An asparagine on a helix of the putative orphan protein from Pseudoalteromonas tunicata marks the site considered here, with polar neighbours on one side and a run of valine and leucine side chains on the other. The binder is a nanobody, numbered sequentially along its chain rather than by an antibody convention. All structures and binding effects described here, however plausible, are computed and have not been measured.

Target sequence: MDRRTLLKKIVLFDKPEEAFCELGNFARLSKEDALLVDKNILCDVLTLYLNQQITDEDLKDWAAFVECNDEINCTLIEDFIFALANNEMIGGINSNSIVLMLTLCK

Starting nanobody: QVQLQESGGGLVQAGGSLRLSCVASGRITSGDAMVWFRQAPGKERKFVAAITGGDTVYAESVKGRFTISRDNAKNTVHLQMNSLKPEDTAVYYCHSHRYDTGAEYWGKGTQVTVSS

Computed backbone of the complex, before any changes:
């Protein structure tokens, strides 16, 4: 297990509390080695919301985490991340707004 | 007030096809998303497919086999299900979220059973 793998678990909601507890055991990633969070990961996370596995608040917090973390590169999806973190712009996080986001994410 | 009613479910052999319909009684605009979910026995409800403004999205497990379409004149959404597998067995629900009020609408569901 390395730090990149732990960050990916957190980003995908794969036992994230355990992964957070383990992060301190590993040196921080450089900017050049940052975890890439792309449209595939975004689509997976949006689908977790639609499947009711995470809440709208979880998705907002996820977007803020991804945006503010120096070890994560979200430049390919930054407009989506901004919209999720500031979701009043899209009428809130709900099935209508998330389905629309998925159609744009393809 | 919107009411959603699904139809077209039934028993089919693996490899077969079914076409589900969801009729809305009330105003639904083309911009409102219409979504199909399914719930297998003892499992959580999962996203299947959605349509908004003519654009479609699918869960990975059904891509290439299922097609969602919308007939706005009849206030109806269809789910064409081809190459059905036993794991597609579930109650299929139609869902809409009204953008202007935040209200959510669910149909009663229609049972799809795929035998091996």

That asparagine is the target's Asn96. Nanobody Ala33 forms a backbone hydrogen bond to it and His97 rests against it, while CDR2 lies along target Val99, Leu100, Leu102 and Thr103. Each new design modifies the best one so far, called the working design.

The first design swaps valine 57 to leucine in CDR2, where the valine packs against target Leu102. It comes out behind in the prediction, with no reliable binding pose. The longer side chain may fit poorly against the helix, and valine stays.

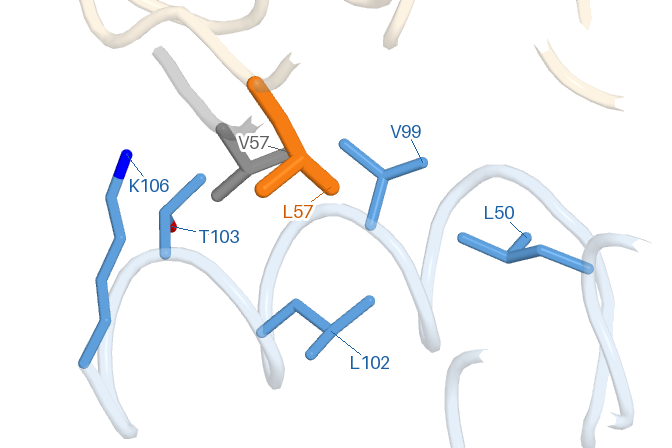
Valine 57 to leucine, with the old side chain gray, the new one orange and target residues, including Leu102 and Thr103, blue. Only one of the repeated predictions is pictured each time, with dashes for its possible hydrogen bonds; the text follows the consensus of the predictions, so the two can differ.

The next design combines aspartate 32 to asparagine in CDR1 with aspartate 55 to tyrosine in CDR2. Asp32 grazes target Asn96, and Asp55 lies against target Thr103. The predicted effect is negative. No dependable pose emerges to show whether the lost charges or the added ring matter more.

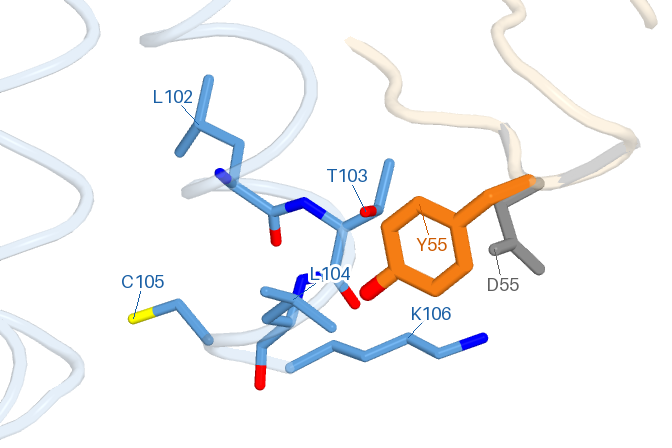
Aspartate 55 to tyrosine, overlaid on the earlier pose near target Thr103 and Lys106.

In CDR3, tyrosine 99 to aspartate replaces a ring that only brushes target Ile90, Gly91 and Asn96. The swap is predicted to stabilize the complex and enters the working design. Asp99 packs against target Asn96 and hydrogen-bonds to it, suggesting that a compact carboxylate suits this amide better than a loosely placed ring.

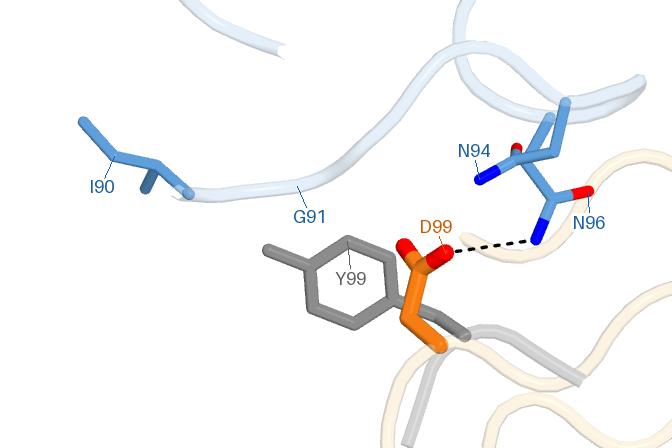
Tyrosine 99 to aspartate beside target Ile90, Gly91, Asn94 and Asn96.

Alanine 33 to phenylalanine enlarges a CDR1 residue that, besides its backbone hydrogen bond, has packing contacts with target Asn96 and Val99. This is expected to hurt badly, and the nanobody can no longer be placed with confidence. Where the backbone approaches so closely, there is probably no room for a ring.

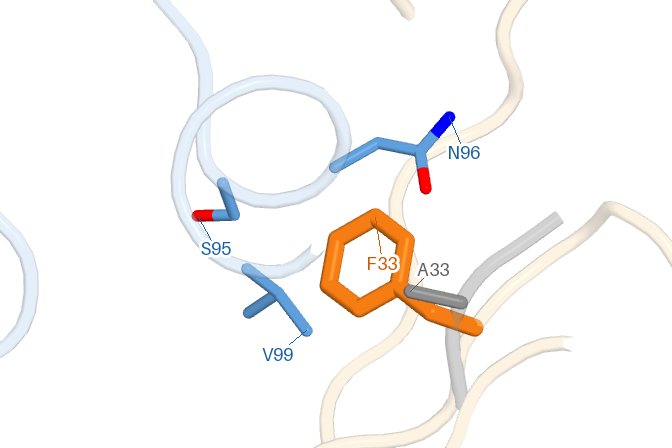
Alanine 33 to phenylalanine with target Ser95, Asn96 and Val99.

Isoleucine 28 to threonine in CDR1 and threonine 56 to tryptophan in CDR2 change residues with no consistent target contact. The pair comes out ahead in the prediction, and both are carried forward. Thr28 still makes no steady contact, but Trp56 forms a backbone hydrogen bond to target Lys106, and neighbouring Asp55 gains a salt bridge to that lysine. A better-seated CDR2 is a plausible reason, although neither swap is tested alone.

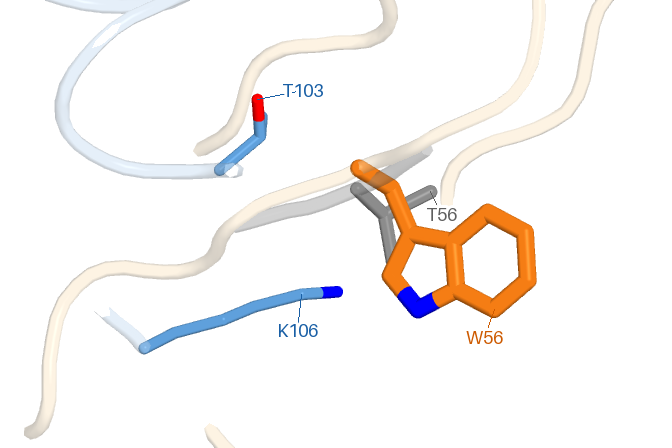
Threonine 56 to tryptophan near target Thr103 and Lys106.

Tryptophan 56 to leucine now accompanies histidine 95 to glutamine in CDR3. The tryptophan has its backbone bond to target Lys106, and the histidine hydrogen-bonds to target Ser95. The predicted effect is strongly negative, leaving no trustworthy pose. Glutamine can form hydrogen bonds but may miss the geometry of histidine; the loss of tryptophan could equally be responsible.

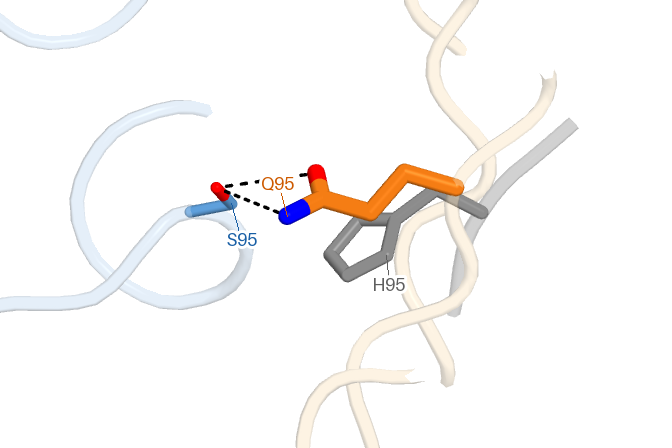
Histidine 95 to glutamine beside target Ser95.

Another design pairs alanine 33 to proline, at the backbone bond to target Asn96, with alanine 50 to lysine in CDR2. Both alanines touch target Val99. The swaps are predicted to destabilize the complex greatly, and its arrangement becomes uncertain. Either could be at fault: proline lacks a backbone amide hydrogen, and lysine brings length and charge to a nonpolar contact.

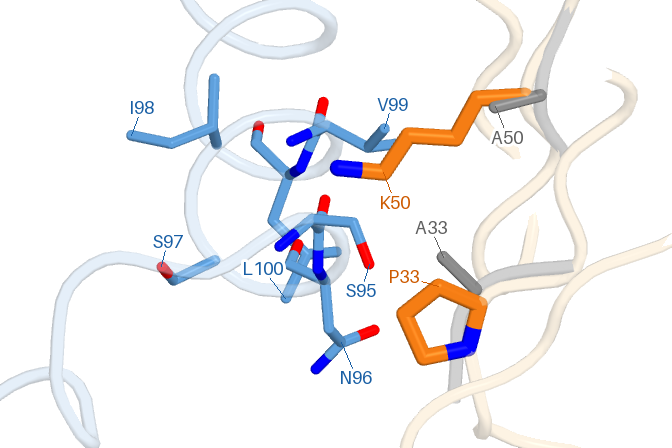
Alanine 33 to proline and alanine 50 to lysine, overlaid on the earlier pose along target Ser95 to Leu100.

Alanine 50 to serine, made alone, adds just a hydroxyl to the methyl group facing target Val99. It falls far behind in the prediction and yields no convincing pose. The likely lesson is that even a small polar group is costly if buried without a hydrogen-bonding partner.

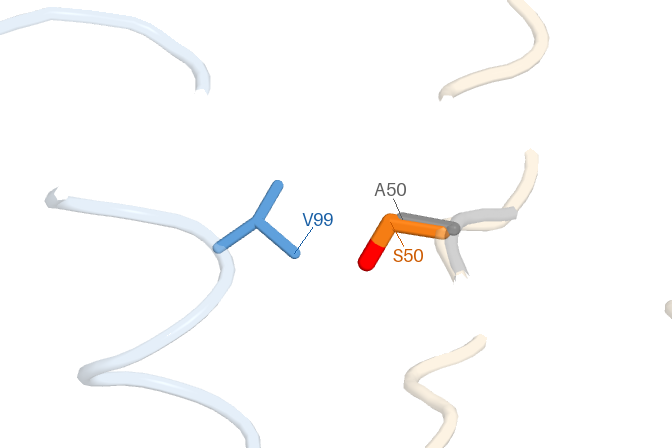
Alanine 50 to serine, overlaid on the earlier pose beside target Val99.

Aspartate 32 to leucine and aspartate 99 to leucine remove two charges. In the current model, both aspartates only skim target Asn96, with Asp99 also near target Ile90 and Gly91. The combination is expected to hurt considerably. Leu99 packs against Asn96 and Leu32 remains marginal, while nanobody His97 loses its packing on that asparagine. Nonpolar contact seems a poor substitute in this polar corner.

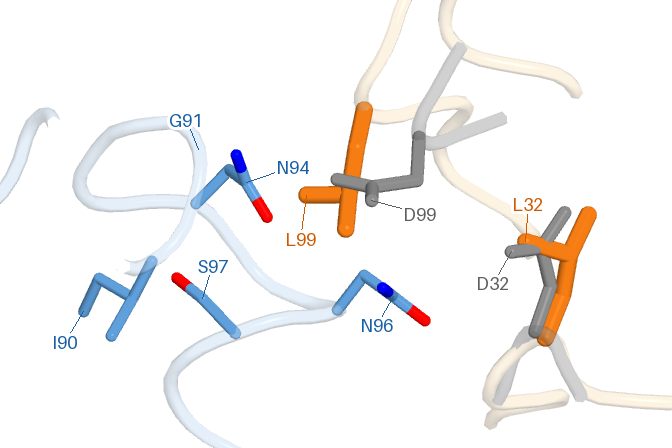
Aspartate 99 to leucine and aspartate 32 to leucine around target Ile90, Asn94 and Asn96.

Threonine 52 to arginine alters the CDR2 residue resting on target Leu100. The predicted effect is negative, so threonine remains. Arg52 keeps the Leu100 contact, packs against target Asn96 and hydrogen-bonds to its backbone. These added contacts do not explain the result, though confining a long, charged side chain may cost more than they return.

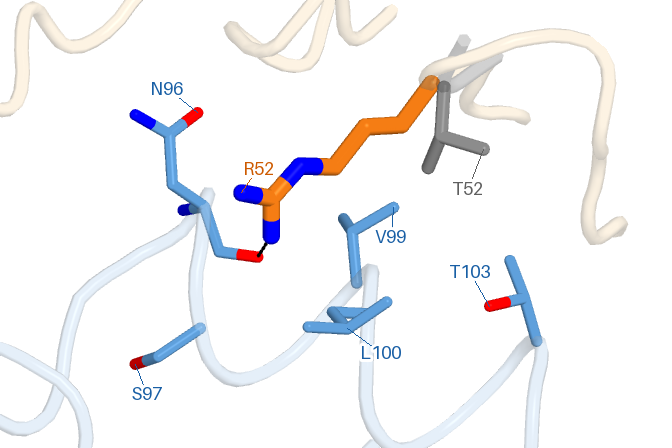
Threonine 52 to arginine with target Asn96, Val99 and Leu100.

Within CDR1, aspartate 32 to tyrosine comes with valine 35 to isoleucine. The old residues make only glancing contact, with target Asn96 and Val99 respectively. Together the swaps are expected to help, and both join the working design. Tyr32 stays peripheral, whereas Ile35 packs against target Ser95 and Val99. Its extra carbon may fill a gap, but a contribution from tyrosine cannot be excluded.

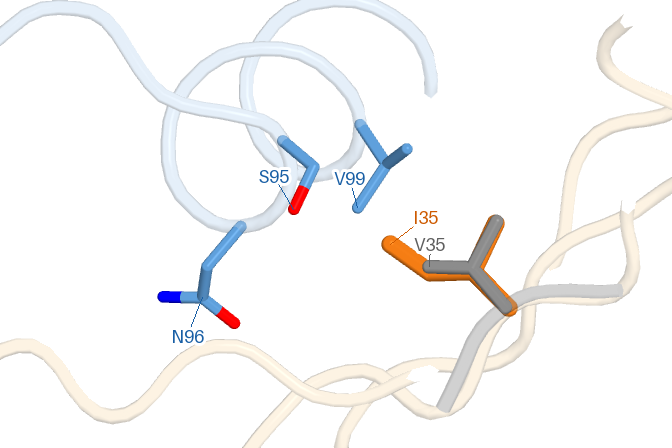
Valine 35 to isoleucine beside target Ser95, Asn96 and Val99.

Tryptophan 56 to threonine is then combined with aspartate 99 to leucine. Trp56 has its backbone bond to target Lys106, and Asp99 again hydrogen-bonds to target Asn96. This design comes out far behind in the prediction. Thr56 merely grazes target Thr103, and the salt bridge from nanobody Asp55 disappears. Leu99 and Ala33 gain packing against target Asn96, which apparently cannot replace the polar links lost.

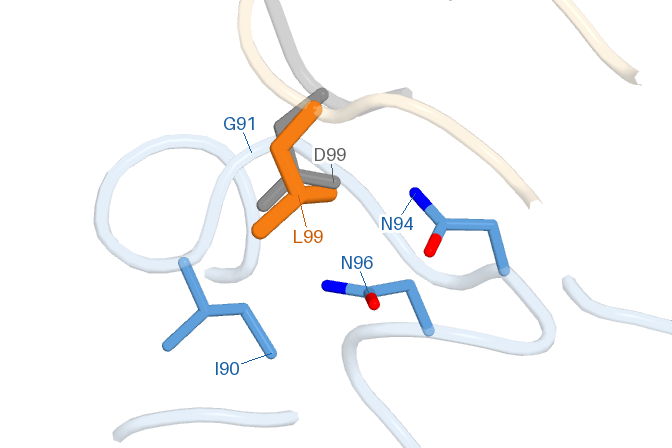
Aspartate 99 to leucine near target Ile90, Gly91, Asn94 and Asn96.

Alanine 50 to tyrosine and valine 57 to tyrosine put rings into CDR2, where the alanine meets target Val99 and the valine meets target Leu102 and Thr103. They are predicted to destabilize the complex severely, with no credible pose. Crowding is a reasonable inference, consistent with the earlier enlargements at both positions.

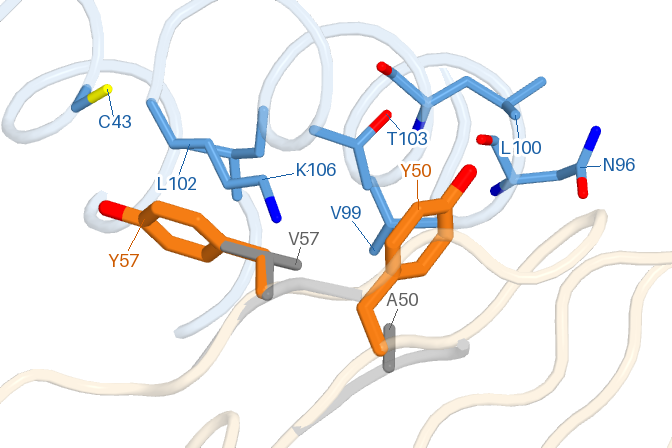
Valine 57 to tyrosine and alanine 50 to tyrosine, overlaid on the earlier pose near target Val99, Leu102 and Thr103.

The next design makes threonine 52 to isoleucine, against target Leu100, and tryptophan 56 to threonine, at the backbone bond to target Lys106. The predicted effect is large and negative. Ile52 reaches target Val99 as well as Leu100, Ala33 gains packing on target Asn96, and Thr56 keeps the backbone bond, but the Asp55 salt bridge is lost. Both designs that restore Thr56 lose this bridge, suggesting that tryptophan helps position its neighbour.

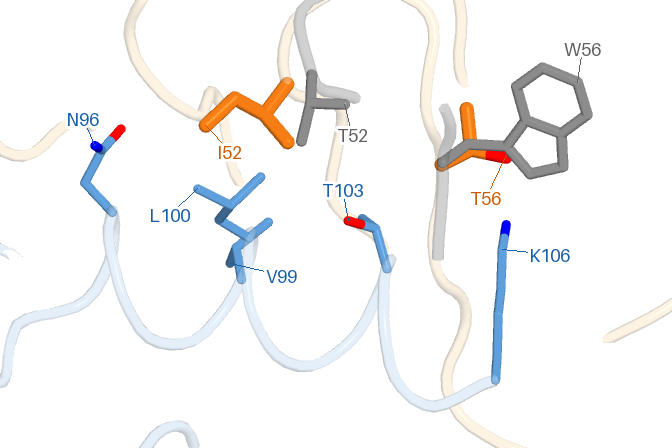
Threonine 52 to isoleucine and tryptophan 56 to threonine with target Val99, Leu100 and Lys106.

Aspartate 55 to asparagine keeps the shape, but not the charge, of a residue that touches target Thr103 and pairs with target Lys106. The swap is expected to hurt greatly. Asn55 still lies against Thr103, and Ala33 gains packing on target Asn96, but the salt bridge is gone. As a single swap, this is the clearest evidence that the charge pair matters.

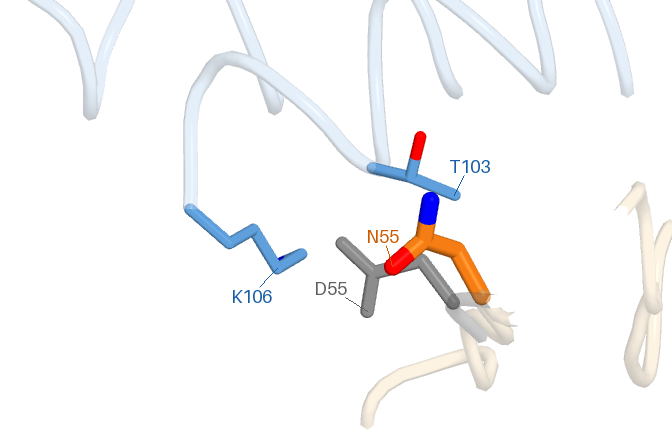
Aspartate 55 to asparagine beside target Thr103 and Lys106.

Tyrosine 32 to arginine and isoleucine 35 to asparagine revisit CDR1, where the tyrosine brushes target Asn96 and the isoleucine sits against target Ser95 and Val99. The prediction puts this design far behind and offers no reliable pose. An amide may suit the nonpolar Val99 poorly, though the effect of arginine cannot be separated out.

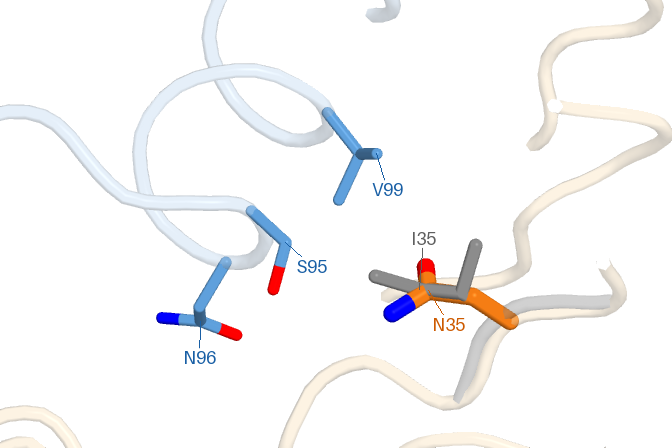
Isoleucine 35 to asparagine, overlaid on the earlier pose with target Ser95, Asn96 and Val99.

Tyrosine 32 to phenylalanine, at the fringe of target Asn96, is paired with threonine 52 to isoleucine, on target Leu100. The pair is predicted to destabilize the complex. Phe32 remains marginal, Ile52 adds contact with target Val99, and nanobody Ala33 and Asp99 gain packing against Asn96. Each swap removes a hydroxyl, but the contacts give no clear explanation.

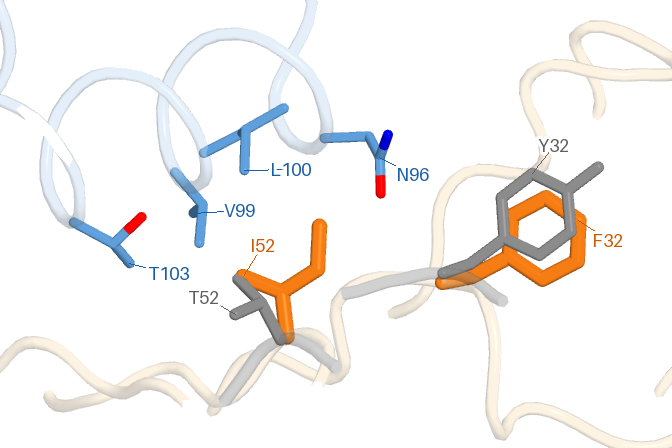
Threonine 52 to isoleucine and tyrosine 32 to phenylalanine near target Asn96, Val99 and Leu100.

Isoleucine 35 to valine shortens the side chain on target Ser95 and Val99, while histidine 97 to asparagine replaces a CDR3 ring that packs against target Asn94 and hydrogen-bonds to it. The predicted effect is sharply negative. Val35 scarcely reaches Val99, and Asn97 loses Asn94, only skimming target Ser95 and Asn96. Both replacements appear too short to maintain the contacts.

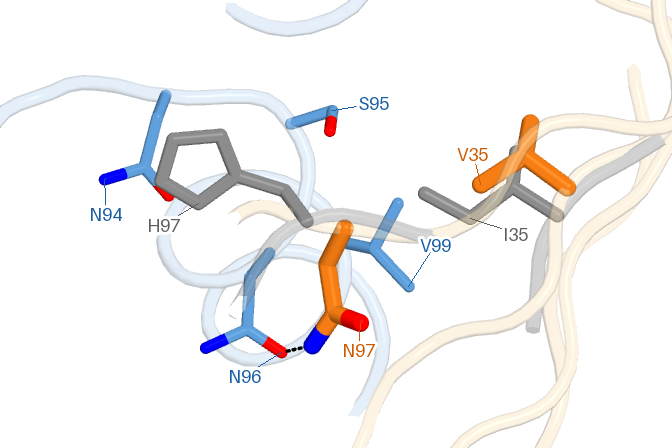
Histidine 97 to asparagine and isoleucine 35 to valine with target Asn94, Ser95, Asn96 and Val99.

Tyrosine 32 to phenylalanine is also tried with aspartate 99 to threonine. The tyrosine lightly touches target Asn96, and the aspartate hydrogen-bonds to it. This design comes out behind in the prediction. Phe32 stays peripheral, Thr99 packs against Asn96 without the hydrogen bond, and nanobody His97 loses its bond to target Asn94. A thinner polar network is the probable cause.

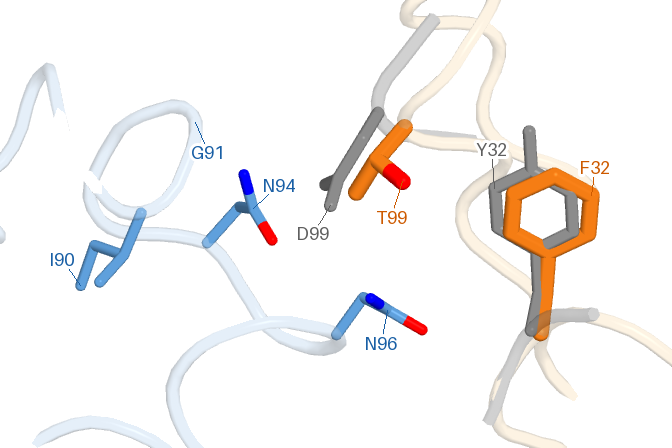
Aspartate 99 to threonine and tyrosine 32 to phenylalanine around target Ile90, Gly91, Asn94 and Asn96.

The best design overall therefore carries isoleucine 28 to threonine, aspartate 32 to tyrosine, valine 35 to isoleucine, threonine 56 to tryptophan and tyrosine 99 to aspartate. It comes out far ahead of the starting nanobody in the prediction, with a confidently modelled interface.

Final nanobody: QVQLQESGGGLVQAGGSLRLSCVASGRTTSGYAMIWFRQAPGKERKFVAAITGGDWVYAESVKGRFTISRDNAKNTVHLQMNSLKPEDTAVYYCHSHRDDTGAEYWGKGTQVTVSS

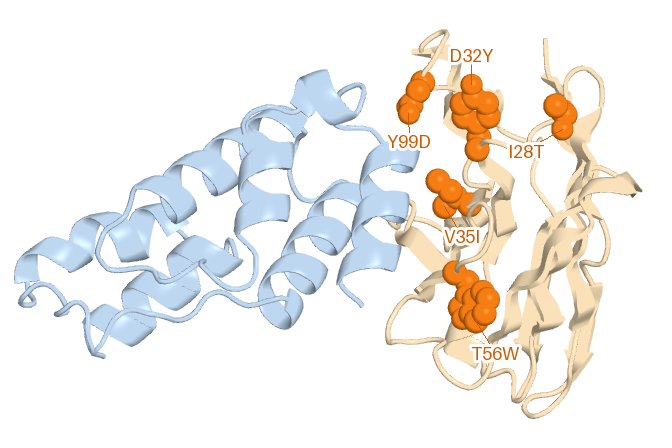
The whole final complex, with the target pale blue, the nanobody pale orange and side chains that differ from the start as orange spheres.

Against this target, the predictions favor a close-fitting nonpolar centre with polar links at either end. At the centre, around target Val99, they prefer alanine at nanobody positions 33 and 50, with the backbone of Ala33 bonded to target Asn96, and isoleucine at 35. The modest, branched Thr52 and Val57 cover target Leu100, Leu102 and Thr103.

At one end, nanobody His95, His97 and Asp99 hydrogen-bond to target Ser95, Asn94 and Asn96 respectively. At the other, target Lys106 is best met by a negative charge at position 55, apparently supported by Trp56. Framework residues Arg45, Lys46 and Phe47 engage the target from Leu50 to Gln52 but are never varied, and the separate value of Thr28 and Tyr32 is unresolved.

The predictions disfavor added bulk at nanobody positions 33, 50 and 57, even a small polar group at 50, arginine at 52, and loss of the charge at 55. They also caution against trading polar links for packing, since several designs gain contacts and still come out behind.